# Designing a minibinder around a ferredoxin's loop methionine

A methionine in a loop, with a proline, a phenylalanine and two histidines nearby, marks the binding site on our target, the ferredoxin subunit of a non-heme iron oxygenase from Bacteria candidate phyla.

Target sequence: MRKFITVAQASEIKPGVPLHVEVEDEPIALFKIEGNFYAIADVCTHDGGVLTGGTVEGVVITCPRHGAKFDITTGAVLSMPAFTPVKTYETRVDNGRLQILFDE

Starting minibinder, 67 residues: SNVYGTLTFRLELLPSGLVRMRAHFLLFEDGVPRLEMNGEKDVPPEDVEDTQRDFRAAAEEFVRQQQ

Modelled complex:
């Protein structure tokens, strides 16, 4: 069953600074970019490493381990050594709460 | 169909002492380019060989998945 769940207060997410959260043991990275919120799996598809701690430039996050790049808004892979996209989660803000659409 | 990939590296020694490694990957299907991917990483000189090996392994695995 998919439903929106609260994962953070919207005010906790600073522009350009990803926030790592764990939702039912799934690692998720949260972003605020130009007033919009995004959520992706916090797992580089190259080697399973954490993406948070990497560099955010525009809508692009660079994995800190080997430099794979991903589009935060779509999950698309943009550079080697990753070749497959990361999972994305639909987001919304409800009464100051950042929520993602999540499968229980 | 006949699927294969090519991977090349260009290396540049930076003033910092790091090596900028630029990787270029092309995937071909029946002799036609289907996908182009680039990569870039600045690494200590002693890590260049291991980094190239890692990129090559990832590209080889991807090619296998396309076959």
């Amino acid at each position: 069953m998919r439903k929106f769940i609260t994962v953070a207060q919207a005010s906790e997410i600073k522009p350009g600074v990803p926030l790592h959260v764990e939702v039912e043991d799934e690692p998720i990275a949260l972003f605020k970019i130009e007033g919009n919120f995004y959520a992706i799996a916090d797992v580089c598809t190259h080697d399973g490493g954490v993406l948070t701690g990497g560099t955010v430039e525009g809508v692009v996050i660079t994995c800190p381990r080997h430099g794979a790049k991903f589009d935060i808004t779509t999950g698309a892979v943009l550079s080697m050594p990753a070749f497959t996209p990361v999972k994305t989660y639909e987001t919304r803000v409800d009464n100051g709460r950042l929520q993602i659409l999540f499968d229980e | 169909s006949n699927v294969y990939g090519t991977l090349t590296f260009r290396l540049e020694l930076l003033p910092s002492g790091l090596v900028r490694m630029r990787a270029h990957f092309l995937l071909f299907e029946d002799g036609v380019p289907r996908l182009e991917m680039n990569g870039e990483k600045d690494v200590p000189p002693e890590d260049v060989e291991d980094t190239q090996r890692d990129f090559r392994a990832a590209a080889e695995e991807f090619v296998r998945q396309q076959q």

Every structure, gain, loss and tie described here is a computational estimate rather than a measurement. Each variant is made from the running best and compared with it.

## A59I

Ala59, on the binder's helix, rests against the target's Phe83. Is A59I predicted to be a help, a hindrance or neither for binding?

A major hindrance. The variant cannot be placed reliably on the target, perhaps because branched isoleucine needs more room than alanine leaves.

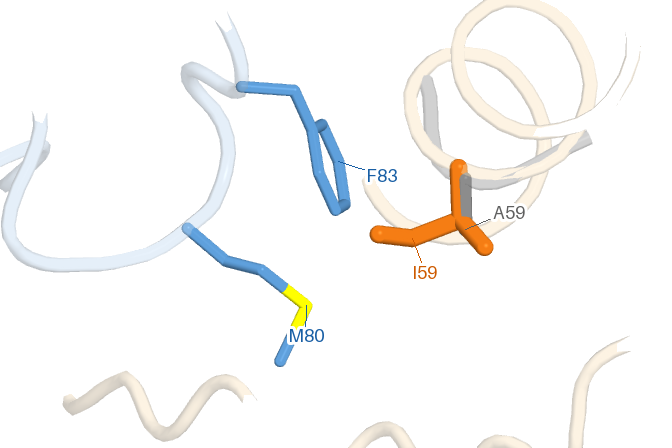
A59I overlaid on the earlier pose, with the old side chain gray, the new one orange and target Met80 and Phe83 blue. In every panel, a dashed line is a polar contact in that particular model; only those that persist from model to model count as bonds in the text.

## F25L

Phe25, on the binder's second strand, touches target Met80 and Phe83. Would the F25L variant be expected to bind less well than the running best?

No, about as well. Leucine keeps both contacts, suggesting that a ring is not essential here. With no gain, Phe25 stays.

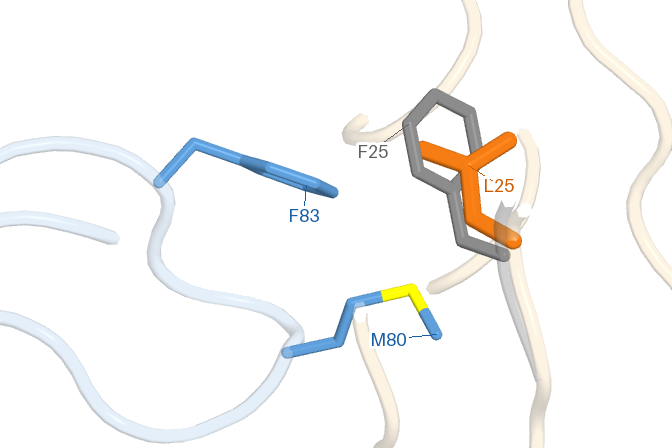
F25L beside target Met80 and Phe83.

## K41I

Lys41, on the binder's third strand, hydrogen-bonds to the backbone of target Arg65 and leans on His66. Is K41I likely to make the binder stickier?

Yes, it is predicted to be stickier, and K41I is carried forward. Ile41 keeps the His66 contact without the hydrogen bond, while binder Phe25 loses touch with Met80. A compact nonpolar side chain may suit the histidine ring better than flexible, charged lysine.

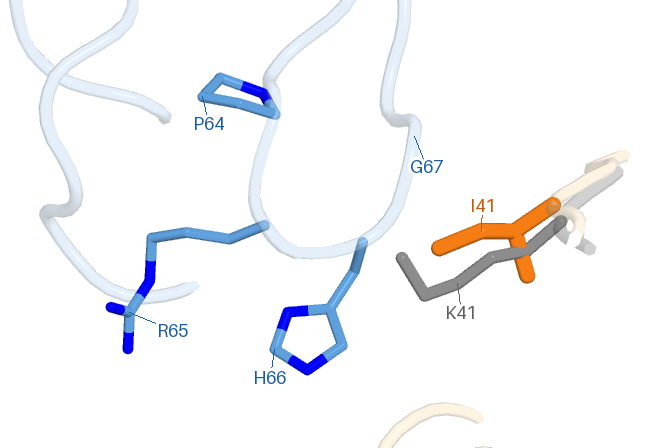
K41I beside target Pro64, Arg65, His66 and Gly67.

## G39F

Gly39, on the binder's third strand, only grazes target Ser79 and Met80. True or false: the G39F variant and the running best bind about equally?

False; predicted binding is far worse. No dependable bound arrangement emerges. Glycine probably lets this strand approach the target's loop more closely than a bulky ring permits.

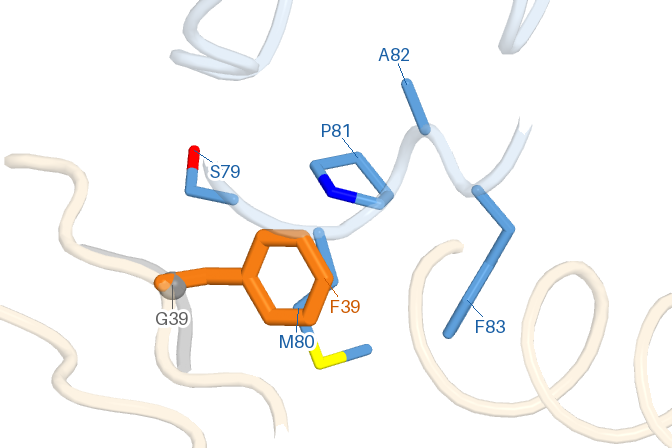
G39F overlaid on the earlier pose, with target residues Ser79 through Phe83.

## N38T and F55L

Binder Asn38, on the third strand, shares a backbone-to-backbone hydrogen bond with target Met80. Phe55, on the binder's helix, lies against Met80 and Pro81. Is the variant with N38T and F55L worse at binding than the running best?

Yes, it is computed to be far worse, and its position on the target is uncertain. Leucine may cover the loop less well than phenylalanine, but the two mutations' effects cannot be separated.

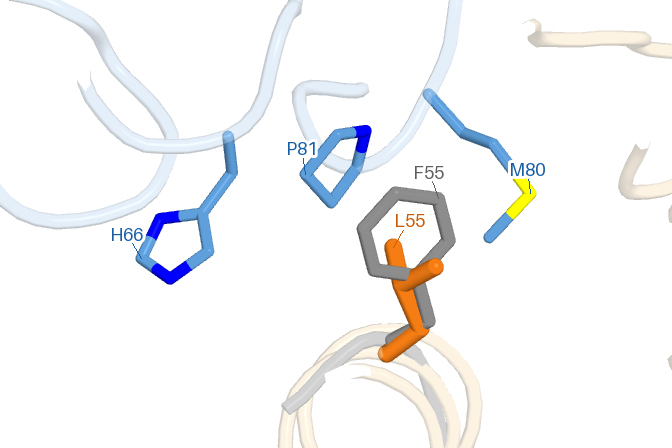
F55L overlaid on the earlier pose, with target His66, Met80 and Pro81.

## A23I and F55Q

Ala23, on the binder's second strand, touches target Met80, while binder Phe55 meets Met80 and Pro81. What is your verdict on A23I with F55Q: help, hindrance or neither?

A large predicted hindrance, leaving no trustworthy complex to inspect. Isoleucine could crowd Met80, and glutamine puts a polar amide in a nonpolar contact. Either or both could be responsible.

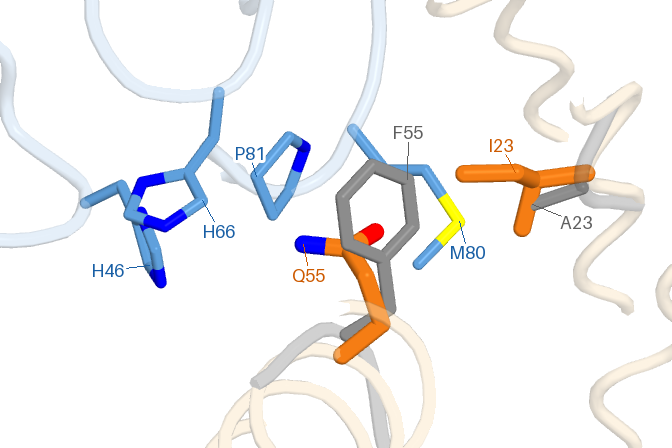
F55Q and A23I overlaid on the earlier pose, with target His46, His66, Met80 and Pro81.

## M37L and F62Y

Met37, on the binder's third strand, contacts target Val77, Ser79, Met80 and Phe83. Phe62, on the binder's helix, also meets Phe83. Would the variant with M37L and F62Y bind less well than the running best?

No, it is predicted to bind better, and both mutations are kept. Leu37 trades Val77 for Leu78 and retains the other contacts, while Tyr62 stays against Phe83. Binder Ala58 now reaches Phe83, and binder Asp54 regains a hydrogen bond to target His46 seen in the starting design. The fit around Phe83 may be snugger, though neither mutation can be credited alone.

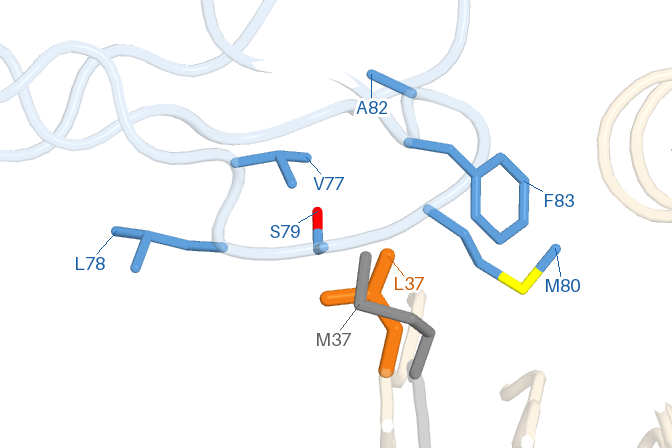
M37L among target Val77, Leu78, Ser79, Met80, Ala82 and Phe83.

## A58W

Ala58, on the binder's helix, sits against target Pro81 and Phe83. Is A58W likely to make the binder stickier?

No, it is expected to be far less sticky. No convincing bound position is found, plausibly because tryptophan cannot fit where the helix runs so close to the loop.

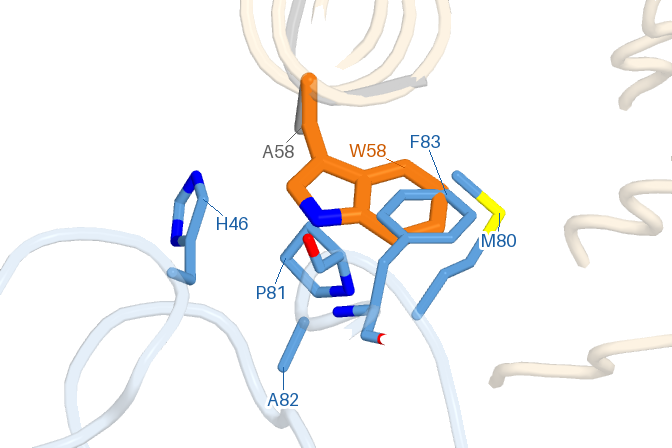
A58W overlaid on the earlier pose, with target His46 and Met80 through Phe83.

## A23G

Binder Ala23 touches target Met80 from the second strand, and A23G removes its methyl group. True or false: this variant and the running best bind about equally?

False; the variant is modelled to bind worse. Gly23 hardly reaches Met80, and binder Ala58 loses its contact with Pro81. The methyl probably fills a small space, and glycine may also loosen the strand.

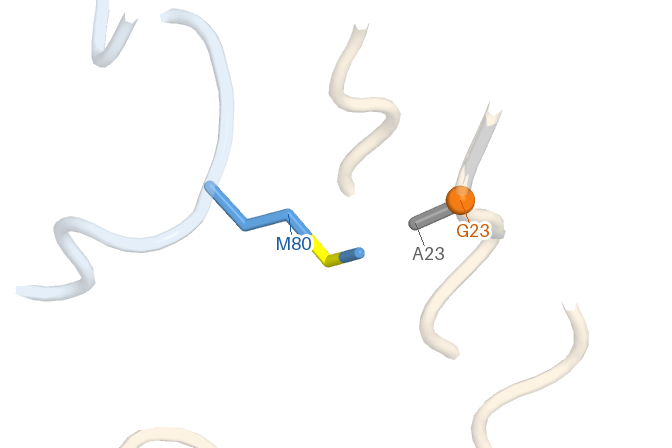
A23G beside target Met80.

## I41N and A59W

Ile41, on the binder's third strand, contacts target His66, and Ala59, on its helix, contacts Phe83. Is the variant with I41N and A59W worse at binding than the running best?

Yes, far worse by prediction, with no reliable placement on the target. Tryptophan may crowd Phe83, as suspected for A59I, and asparagine may weaken the His66 contact. This pair alone cannot apportion the loss.

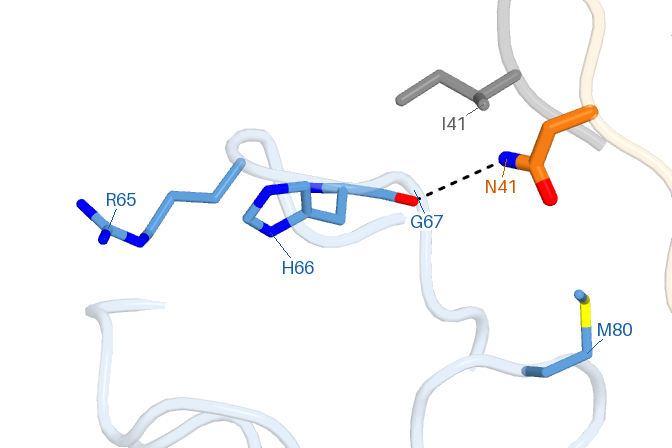
I41N with target Arg65, His66, Gly67 and Met80.

## N38Y

Binder Asn38 holds target Met80 through a hydrogen bond between their backbones. Does N38Y help binding, hinder it or do neither?

It is predicted to hinder. The hydrogen bond survives, but binder Ala58 loses contact with Pro81 and Phe83. The contacts do not explain how this strand mutation affects the helix.

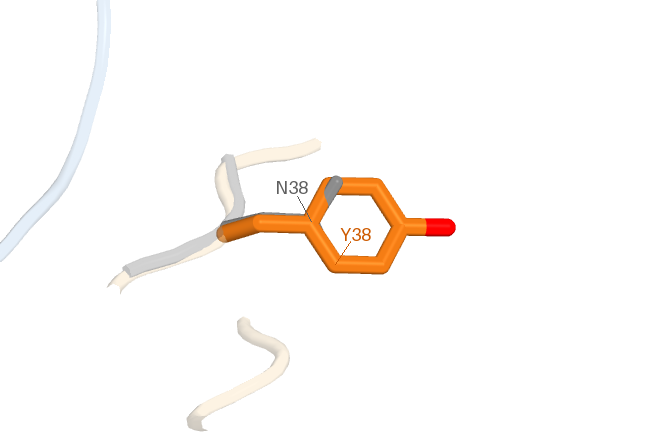
N38Y, with no target residue near enough to be drawn.

## F25Y and N38Q

Binder Phe25 now touches only target Phe83, while Asn38, on the next strand, has its backbone bond to Met80. Would the variant with F25Y and N38Q bind less well than the running best?

Yes, it is computed to bind far less well. Both contacts persist, and only binder Ala58's contact with Pro81 disappears, which hardly explains so large a drop. Burying tyrosine's hydroxyl could be costly, but neither mutation is tested alone.

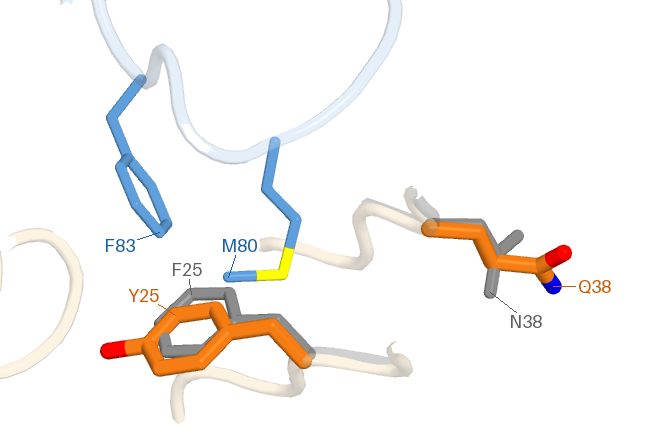
N38Q and F25Y with target Met80 and Phe83.

## I41N

Binder Ile41 lies against target His66. Is I41N, on its own, likely to make the binder stickier?

No, predicted stickiness falls steeply, even without A59W. Asn41 only brushes His66. Elsewhere, binder Ala58 loses Pro81, while binder Phe25 gains Met80 and Tyr62 gains Thr84. Isoleucine, and even lysine's hydrocarbon stem, probably offer His66 a nonpolar surface that short, polar asparagine lacks.

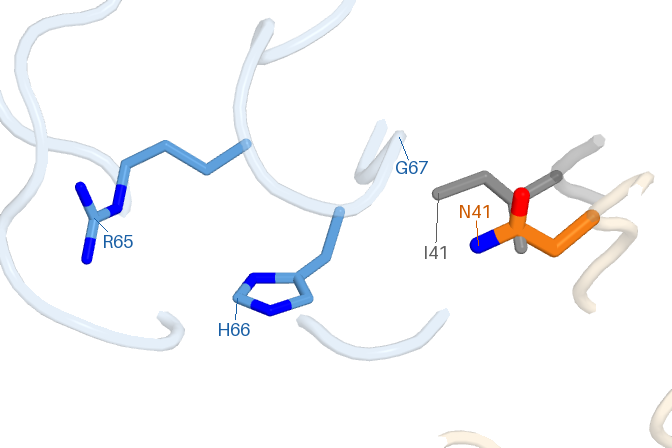
I41N beside target Arg65, His66 and Gly67.

## F55Y

Phe55, on the binder's helix, covers target Met80 and Pro81. True or false: the F55Y variant and the running best bind about equally?

False; the variant is predicted to bind better and becomes the running best. Tyr55 keeps both contacts and adds a hydrogen bond to the backbone of target His66. Binder Asp54 also gains contact with His66, while Ala58 loses Phe83. The likely benefit is a hydroxyl that finds a partner while the ring goes on covering the loop.

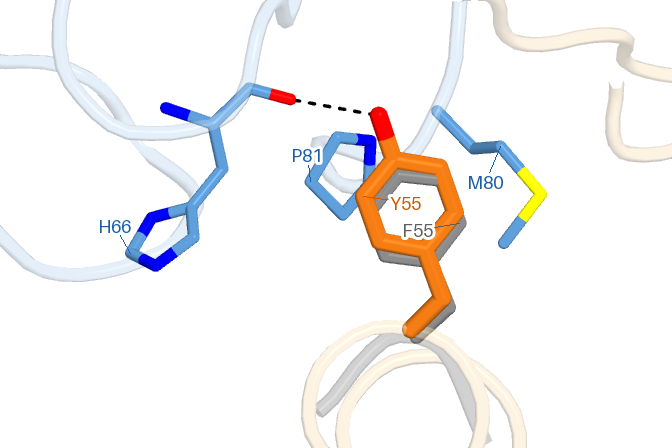
F55Y beside target His66, Met80 and Pro81.

## R22K

Arg22, on the binder's second strand, makes no lasting contact with the target. Is the R22K variant worse at binding than the running best?

No, their predicted binding is comparable, and Arg22 stays. Lysine has no consistent contact either and preserves the positive charge, which probably explains the tie.

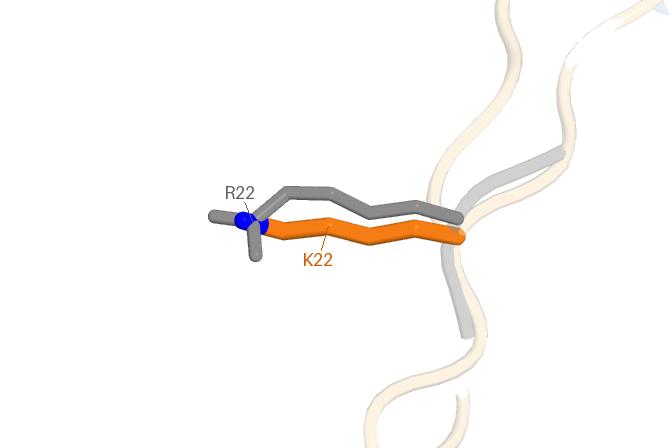
R22K, with no target residue near enough to be drawn.

## D54S

Asp54, on the binder's helix, hydrogen-bonds to target His46 and touches His66. Would you call D54S a help, a hindrance or neither?

Neither, really, according to the prediction, so Asp54 stays. Serine keeps the His46 bond but loses the His66 contact, suggesting that neither that contact nor the negative charge is essential.

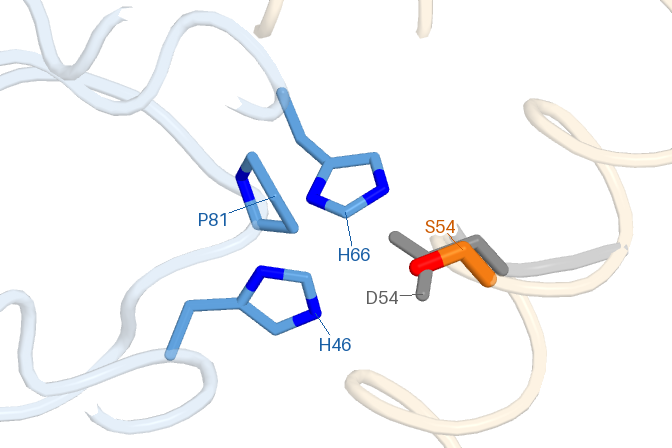
D54S with target His46, His66 and Pro81.

## What this target wants from a binder

The overall best design carries M37L, K41I, F55Y and F62Y. It is predicted to bind far better than the starting design, with a confidently modelled interface.

Final sequence: SNVYGTLTFRLELLPSGLVRMRAHFLLFEDGVPRLELNGEIDVPPEDVEDTQRDYRAAAEEYVRQQQ

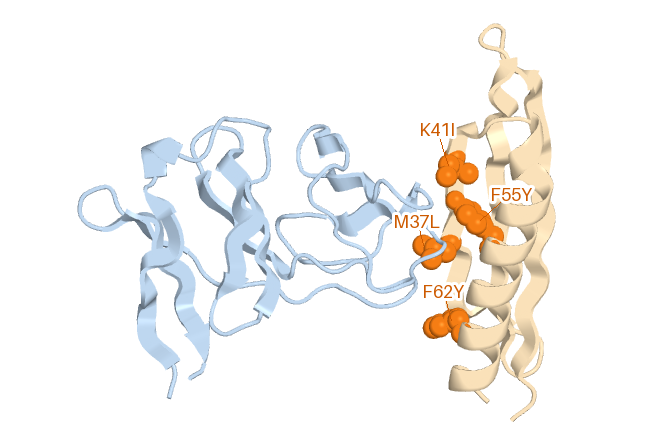
The whole final complex, with the target pale blue, the binder pale orange and the side chains that differ from the start as orange spheres.

The predictions favor a close, largely nonpolar fit around the target's Met80, Pro81 and Phe83. Binder Leu7, Ala23, Leu37 and Tyr55 surround Met80, Tyr55 and Ala58 meet Pro81, and Phe25, Leu37 and Tyr62 meet Phe83. Leucine serves about as well as phenylalanine at position 25, while Leu37 and Tyr62 are supported only as a pair.

Near the target's histidines, the predictions favor nonpolar isoleucine at binder position 41 and tyrosine at 55, which combines packing with a hydrogen bond. Either aspartate or serine at 54 can partner His46. Binder Asn38 is worth keeping, even though its bond to Met80 uses only the backbone.

The predictions disfavor bulk at binder Gly39, Ala58 and Ala59, glycine at 23, and asparagine at 41. Variants lacking the ring at 55, or carrying Ile23 or Tyr25, also fare poorly, though each includes a second mutation. Where the binder runs closest to the methionine's loop, its small residues are best kept small.